# Mutating a minibinder along a strand of YbgC

The surface that this binder covered was built around a β-strand of YbgC, a bacterial acyl-CoA thioester hydrolase. The strand offered backbone groups for hydrogen bonding, flanked by hydrophobic and charged side chains. Nothing here was measured in an experiment: all structures and binding effects were computed predictions.

The target sequence: MAREDFSFFHPLRVRWAEVDMQGVVFNAHYLAYFDAALTEYWAALTGARNATGDGIFEHMYVVKSVIDYHGPAGFDDVLDIGVRIARMGTASMACHFEIHRGGDHLITGETVYVHAVDGNSAPFPDAFRDRVAEFEKTPLVGA

The 65-residue starting binder: QFYDAKGRPVKIRTIINFVYNKLDLEEARAEVREAEEEQARSADSEEPLTINVEIIIKDPSLRNQ

Modelled complex:
Amino acid sequence: MAREDFSFFHPLRVRWAEVDMQGVVFNAHYLAYFDAALTEYWAALTGARNATGDGIFEHMYVVKSVIDYHGPAGFDDVLDIGVRIARMGTASMACHFEIHRGGDHLITGETVYVHAVDGNSAPFPDAFRDRVAEFEKTPLVGA
Amino acid sequence: QFYDAKGRPVKIRTIINFVYNKLDLEEARAEVREAEEEQARSADSEEPLTINVEIIIKDPSLRNQ
Repeated sequence: MAREDFSFFHPLRVRWAEVDMQGVVFNAHYLAYFDAALTEYWAALTGARNATGDGIFEHMYVVKSVIDYHGPAGFDDVLDIGVRIARMGTASMACHFEIHRGGDHLITGETVYVHAVDGNSAPFPDAFRDRVAEFEKTPLVGA
Repeated sequence: QFYDAKGRPVKIRTIINFVYNKLDLEEARAEVREAEEEQARSADSEEPLTINVEIIIKDPSLRNQ
């Protein structure tokens, strides 16, 4: 997976509360970074800032997250978090993440979501599939 | 950061599985397993040091992201 595979990036500055006594980001915080970046990605994907209003985002459930650590982030680093939807099944999707600090690739992530309504997995609507296919085919200039 | 016996950086992978007691996601999980198995058959990467975590969510309304 390479930086040029991503068309969307969200900038994020590491805060004091997010680092351990060695001055590096405690590993669990990277999930929160992915979540923050996904929220911004979803706004770009749908064209609306209220992601809970589209009826899909509020019905997405994370089932798996895989995080590969290549190097640490530190206090006050400005991170560029790339996000893309890499795979869509009938009721599941895999989002890929990369965290960069300038030219340094620090973190690779994959988070798998399931779309579920009324307690059961449910297919993504066709209109949403079409929107994702259009969005990922026409890369946005990076953030 | 971890290092092997020769002082070289070790690749670290954390895998987190989320289990929802009140949702029936098995059809979608089967779909995911199949896709991941296909991906693994094509992979040719170094085996990382892997840390596995499981999180059990009893009330899915409290997990909204």

The binder's first strand paired with target Val63, Ser65, Ile67 and Tyr69, and a binder helix lay against the neighboring surface. A script chose the mutations, and each mutant was made from and compared with the best design so far, the working design.

## R13F

Binder Arg13 lay against target Val66 and formed a salt bridge with Asp68. Once phenylalanine replaced it, binding was expected to increase relative to the starting design.

Phe13 still touched Asp68, without the salt bridge, and the pose shifted. Binder Gln1 gained a backbone hydrogen bond with target His70, and binder Phe2 reached His70 and Gly71, while binder Ile15, Tyr20 and Leu23 lost contacts. The better-seated N-terminus may have outweighed those losses. R13F was carried forward.

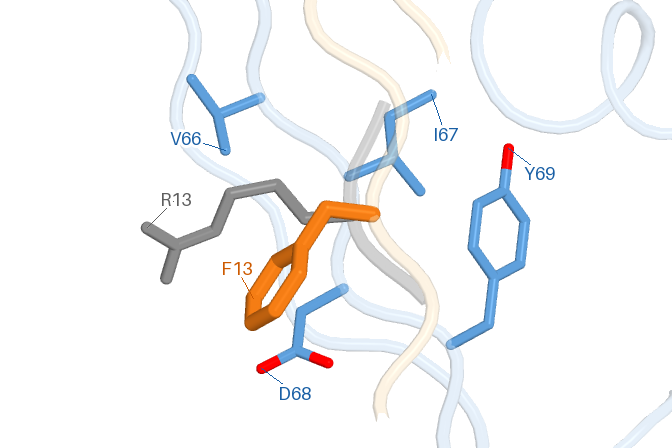
R13F, with the old side chain gray, the new one orange, and target Val66 to Tyr69 blue. The close-ups each come from a single predicted structure, whose polar contacts are dashed; the text goes by what most predictions agree on, which may be fewer bonds.

## F13M+I16T+Y20K

Binder Phe13 touched target Asp68, Ile16 met target Leu31, and Tyr20 rested on target Tyr61. The prediction was that this mutant might well bind far less tightly than the working design.

It could not be placed reliably on the target. Threonine and lysine probably made poorer partners for Leu31 and Tyr61, though no single mutation could be blamed.

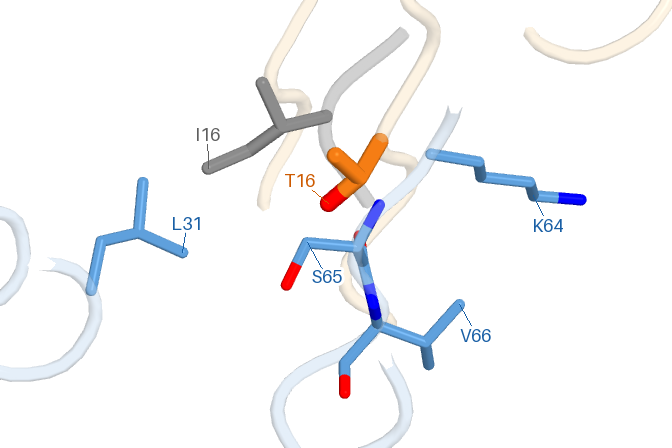
I16T laid onto the earlier pose, near target Leu31 and Lys64 to Val66.

## Q1L+F2W+T14H

Binder Gln1 bonded to the backbone of target His70, Phe2 covered target Tyr69 to Pro72, and Thr14 paired with target Ile67 while hydrogen-bonding to Tyr69. What these mutations did, basically, was sharply reduce predicted binding.

No trustworthy pose emerged. The larger rings at positions 2 and 14 may have crowded the space around Tyr69.

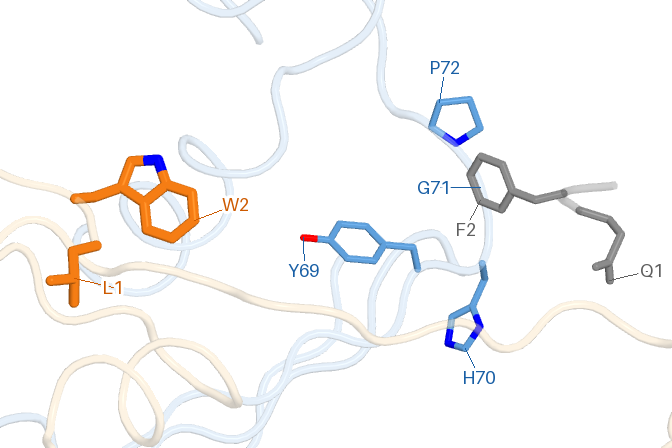
Q1L+F2W laid onto the earlier pose, beside target Tyr69 to Pro72.

## N17H+F18D

Binder Asn17 only grazed target Val63 and Lys64, whereas binder Phe18 sat against Val62 and Val63. With both replaced, binding was expected to fall far below that of the working design.

The pose was uncertain. A carboxylate facing two valines was a plausible cause, since burying an unpaired charge is costly.

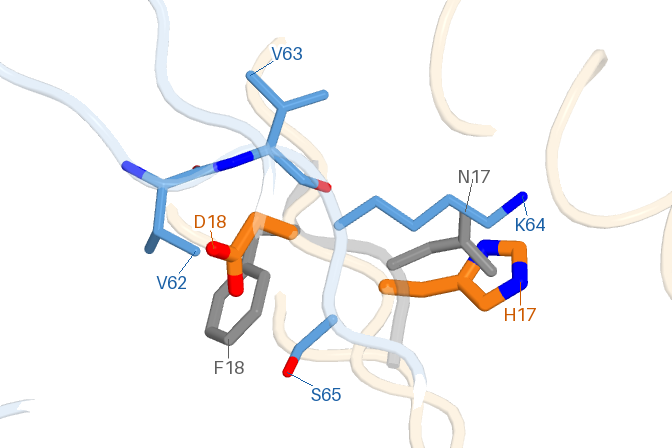
N17H+F18D laid onto the earlier pose, beside target Val62 to Ser65.

## F18D

Here only binder Phe18, the ring against those valines, changed. Taken alone, F18D was predicted to bind far less tightly than the working design.

Again there was no reliable pose. Aspartate was enough to cause a large loss, suggesting that this patch favored a hydrophobic partner.

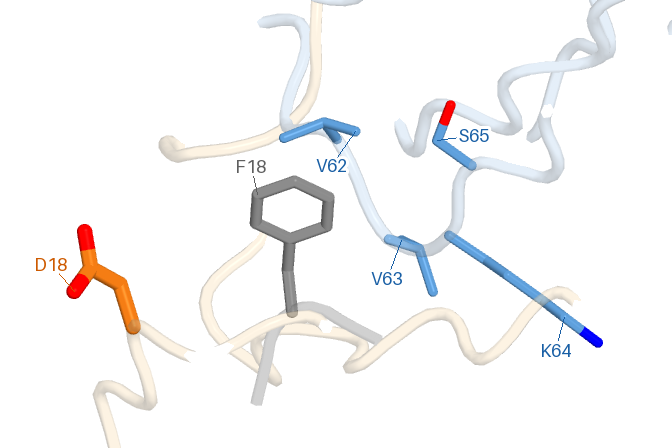
F18D laid onto the earlier pose, beside target Val62 to Ser65.

## N17F+F18W+E46D

Binder Asn17 and Phe18, opposite target Val62 to Lys64, changed along with Glu46, a binder loop residue without a steady target contact. What this combination did was boost predicted binding.

Phe17 lay against Lys64, whose long hydrocarbon stem can support a ring. Trp18 kept both valines and the backbone bond to Val63, and also reached target Leu31, Lys64 and Ser65. Asp46 stayed clear. Broader aromatic coverage was the likely benefit, although no mutation was isolated. All three joined the working design.

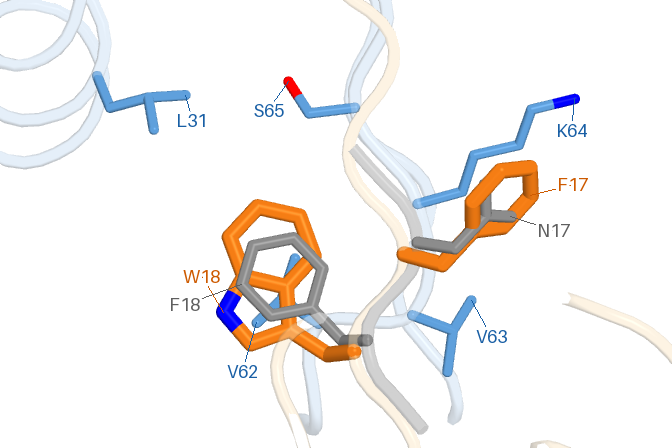
N17F+F18W beside target Leu31 and Val62 to Ser65.

## F13R

Binder Phe13, which touched target Asp68, reverted to arginine. Once that was done, binding was expected to decrease relative to the working design.

The salt bridge and Val66 contact returned, but the pose shifted. Despite gains at binder Ile15, Trp18 and Tyr20, Gln1 lost its bond to target His70, and Phe2 left target Tyr69 and His70. Seating the N-terminus seemed to matter more than the salt bridge. Phe13 stayed.

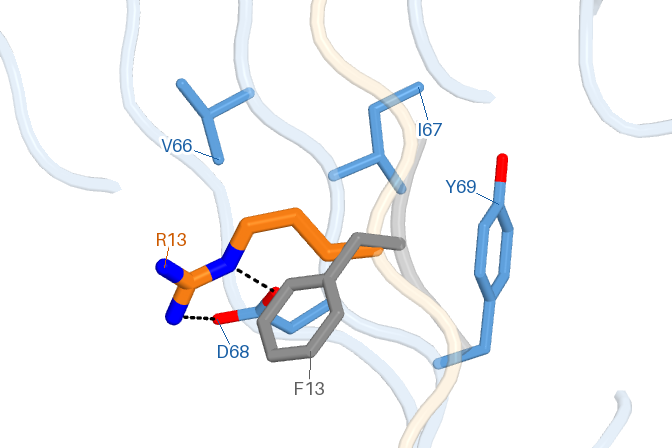
F13R beside target Val66 to Tyr69.

## T14I+T50R

Binder Thr14 touched and hydrogen-bonded to target Tyr69, while Thr50, on the binder's second strand, had no steady target partner. By prediction, this mutant might well bind far less tightly than the working design.

Ile14 kept its backbone pairing and met target Asn27, but lost both interactions with Tyr69. Arg50 made no lasting contact. The missing hydroxyl probably contributed, though Arg50 could not be cleared.

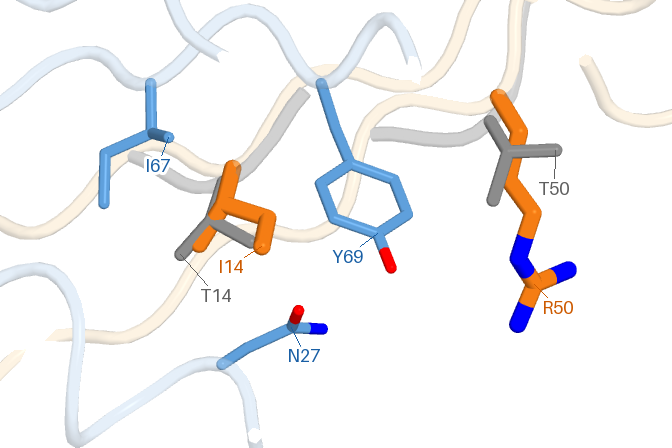
T14I+T50R with target Asn27, Ile67 and Tyr69.

## I12N+T14A+W18Y

Binder Ile12 and Thr14 both met target Tyr69, and Trp18 spanned target Leu31 and Val62 to Ser65. The effect of these mutations was to reduce predicted binding greatly.

No dependable pose was found. Losing a hydroxyl and shrinking the aromatic ring may have loosened both ends of the strand at once.

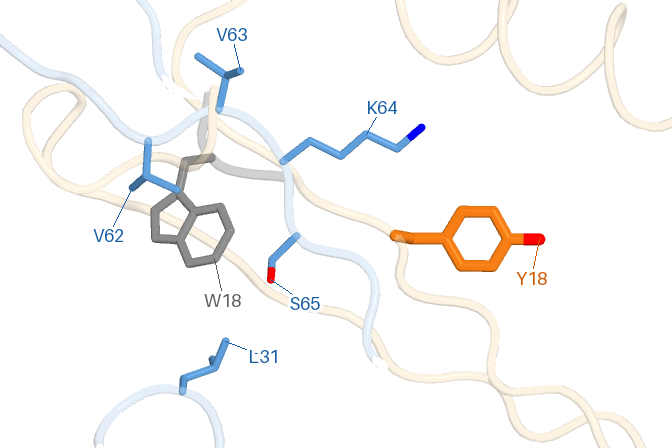
W18Y laid onto the earlier pose, beside target Leu31 and Val62 to Ser65.

## F2L+W18V

Binder Phe2 covered target Tyr69 to Pro72, and Trp18 covered the patch around target Val63. With both rings replaced, binding was expected to drop steeply.

The model could not settle on a pose. Smaller aliphatic side chains presumably covered too little of one patch or both.

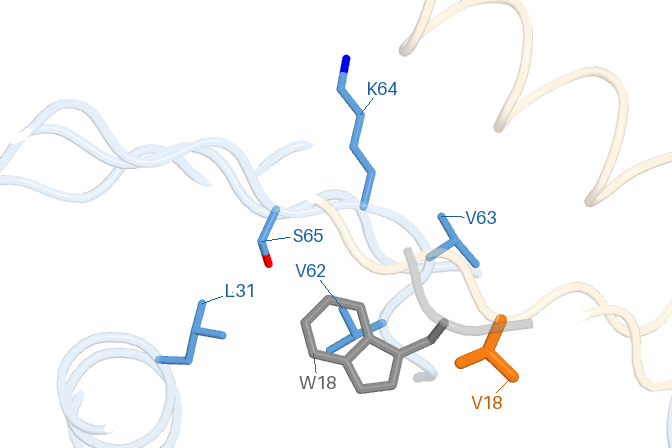
W18V beside target Leu31 and Val62 to Ser65.

## F13R+L23E

Binder Phe13 touched target Asp68, while Leu23, in the binder's helix, no longer had a steady target contact. Taken together, these mutations gave a design predicted to bind more tightly than the working design.

Arg13 regained target Val66 and the Asp68 salt bridge, and this time the N-terminus stayed seated. Since F13R alone had done worse, L23E made the difference. Glu23 had no steady target partner, so its contacts did not explain why. Perhaps it disfavored the starting pose, in which Leu23 had touched target Tyr61. Both mutations were carried forward.

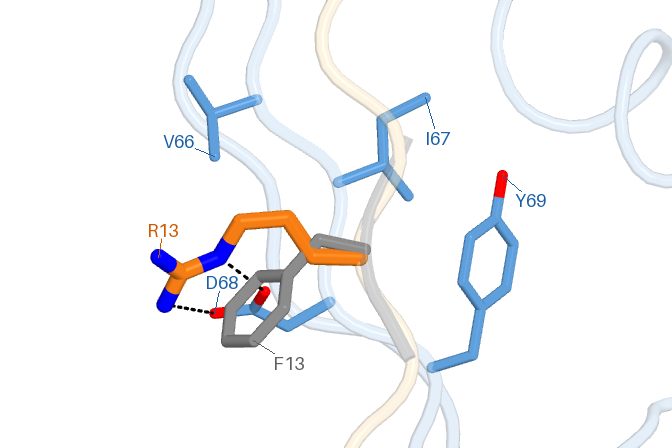
F13R beside target Val66, Ile67, Asp68 and Tyr69.

## T14I

Binder Thr14, the partner of target Ile67 and Tyr69, now changed by itself. What T14I did, basically, was reduce predicted binding.

The backbone bond to Ile67 survived, but both Tyr69 interactions disappeared, as did binder Gln1's bond to target His70. Threonine and isoleucine are both β-branched and suit strands, so the likely problem was trading a hydroxyl for extra hydrocarbon.

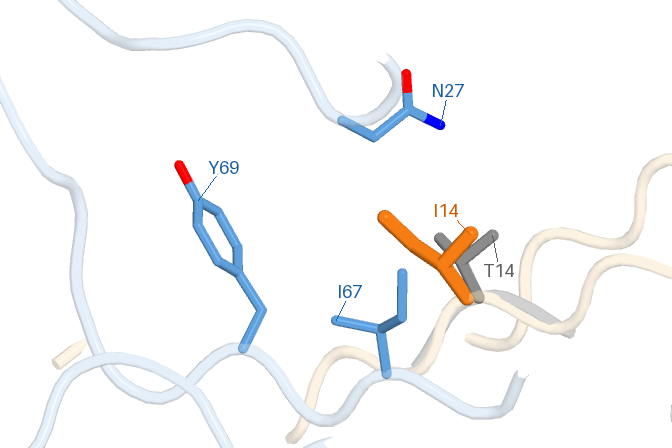
T14I with target Asn27, Ile67 and Tyr69.

## I12A+Y20E

Binder Ile12 paired with and leaned on target Tyr69. Binder Tyr20 rested on target Tyr61 and hydrogen-bonded to the backbone of Val62. Once both changed, binding was expected to decrease.

Ala12 kept its contacts, but Glu20 made no steady ones, and the binder's N-terminus lost contacts with target Tyr69 and His70. Removing Tyr20 was a plausible cause, though the smaller Ala12 may have contributed.

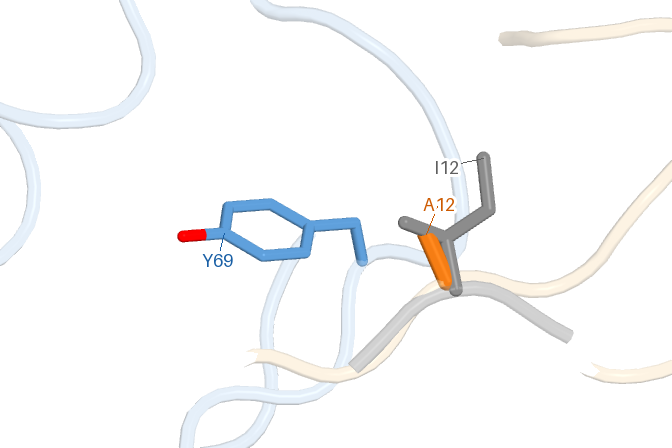
I12A beside target Tyr69.

## I12N+I16M

Binder Ile12 met target Tyr69, while Ile16 touched target Leu31 and paired with Ser65. The calculation suggested that this mutant might well bind less tightly than the working design.

Both new residues kept the same partners, so the contacts did not explain the loss. Removing two β-branched residues may have made the strand less stable.

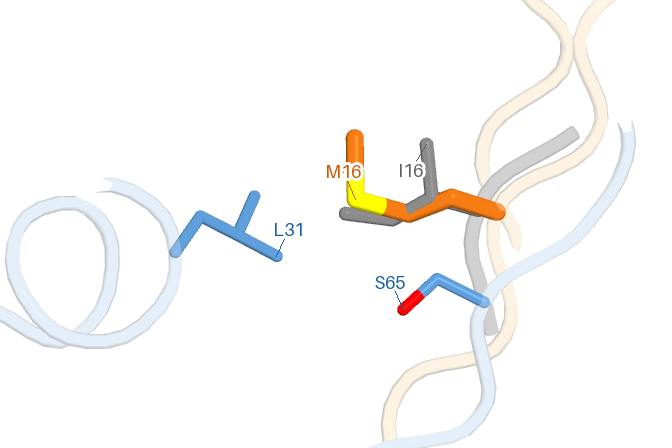
I16M beside target Leu31 and Ser65.

## F2Y

Binder Phe2 lay across target Tyr69 to Pro72. What F2Y did was leave predicted binding about as it was.

Tyr2 covered the same residues, suggesting that the ring did the work and the hydroxyl added little. The working design kept Phe2.

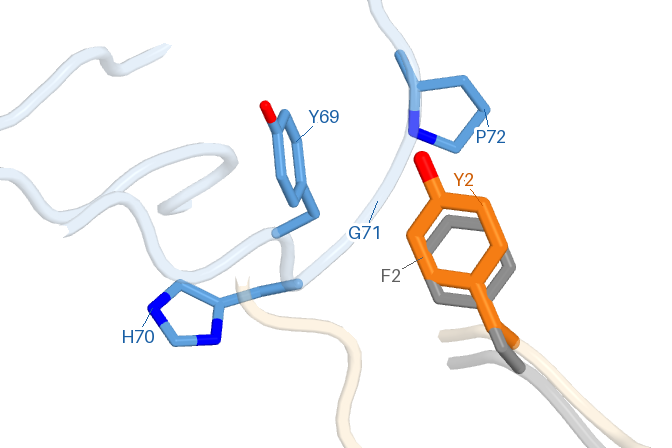
F2Y beside target Tyr69 to Pro72.

## I12V+T14S

Binder Ile12 and Thr14 both touched and hydrogen-bonded to target Tyr69. With each shortened by one carbon, binding was expected to stay about level.

Their contacts all persisted. Serine kept the Tyr69 hydrogen bond that isoleucine had lost, supporting a role for the hydroxyl at position 14. Neither mutation was adopted.

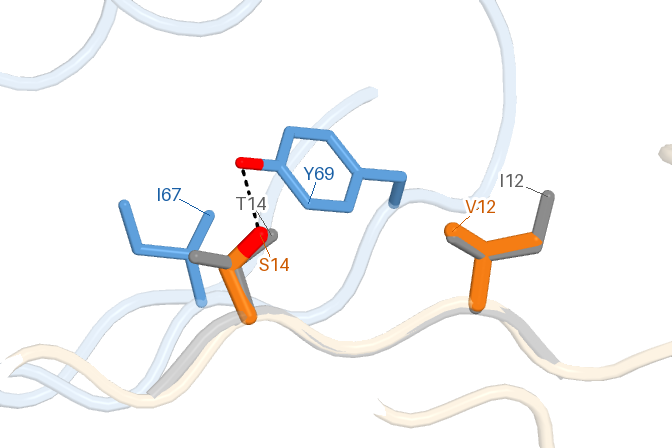
I12V+T14S beside target Ile67 and Tyr69.

## I12R

Binder Ile12, paired with target Tyr69, became a long, charged residue. Taken alone, I12R was predicted to bind about as tightly as the working design.

Arg12 kept the backbone bond and still lay against Tyr69, so this position probably depended more on pairing than on one particular side chain. Ile12 stayed.

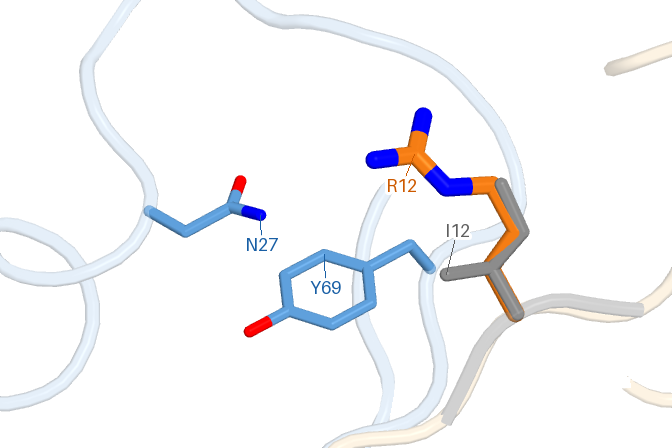
I12R with target Asn27 and Tyr69.

## F2H+W18M

Binder Phe2 covered target Tyr69 to Pro72, and Trp18 spanned target Leu31 and Val62 to Ser65. What this pair did was reduce predicted binding.

His2 held no steady contact, and binder Gln1 lost its backbone bond. Met18 reached only the two valines, although binder Ile15 gained target Lys64. Reduced coverage at either site or both probably accounted for the decline.

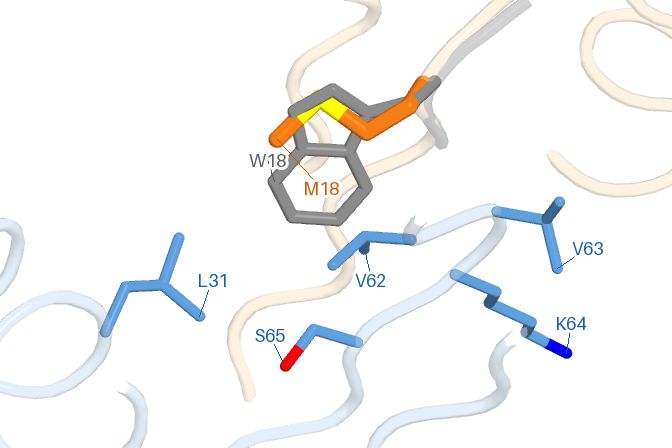
W18M beside target Leu31 and Val62 to Ser65.

## N17F+F18W+L23E+E46D

The best design overall came from the F13R+L23E step. With Arg13 restored, it differed from the start by N17F+F18W+L23E+E46D. It was predicted to bind far better than the starting binder, and its interface was modelled with confidence.

Its sequence: QFYDAKGRPVKIRTIIFWVYNKEDLEEARAEVREAEEEQARSADSDEPLTINVEIIIKDPSLRNQ

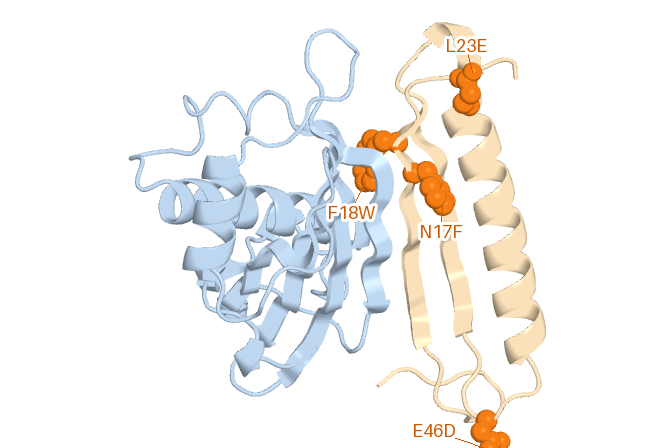
The final complex, with the target pale blue, the binder pale orange, and side chains that differ from the start as orange spheres.

The predictions favored a binder strand paired through positions 12, 14, 16 and 18 with target Tyr69, Ile67, Ser65 and Val63, with aromatic cover at both ends. That meant phenylalanine or tyrosine at binder position 2, and tryptophan at 18, accompanied by Phe17 and Tyr20. In between, they favored a small hydroxyl side chain at 14 for target Tyr69, and retained isoleucine at 16 against target Leu31. Position 12 tolerated valine or arginine, while Arg13, with its salt bridge to target Asp68, beat phenylalanine only alongside Glu23.

They disfavored aspartate at 18 and isoleucine at 14, each tested alone. Less directly, they argued against shrinking the aromatic anchors, and against any change that pulled the binder's N-terminus off the target loop at His70.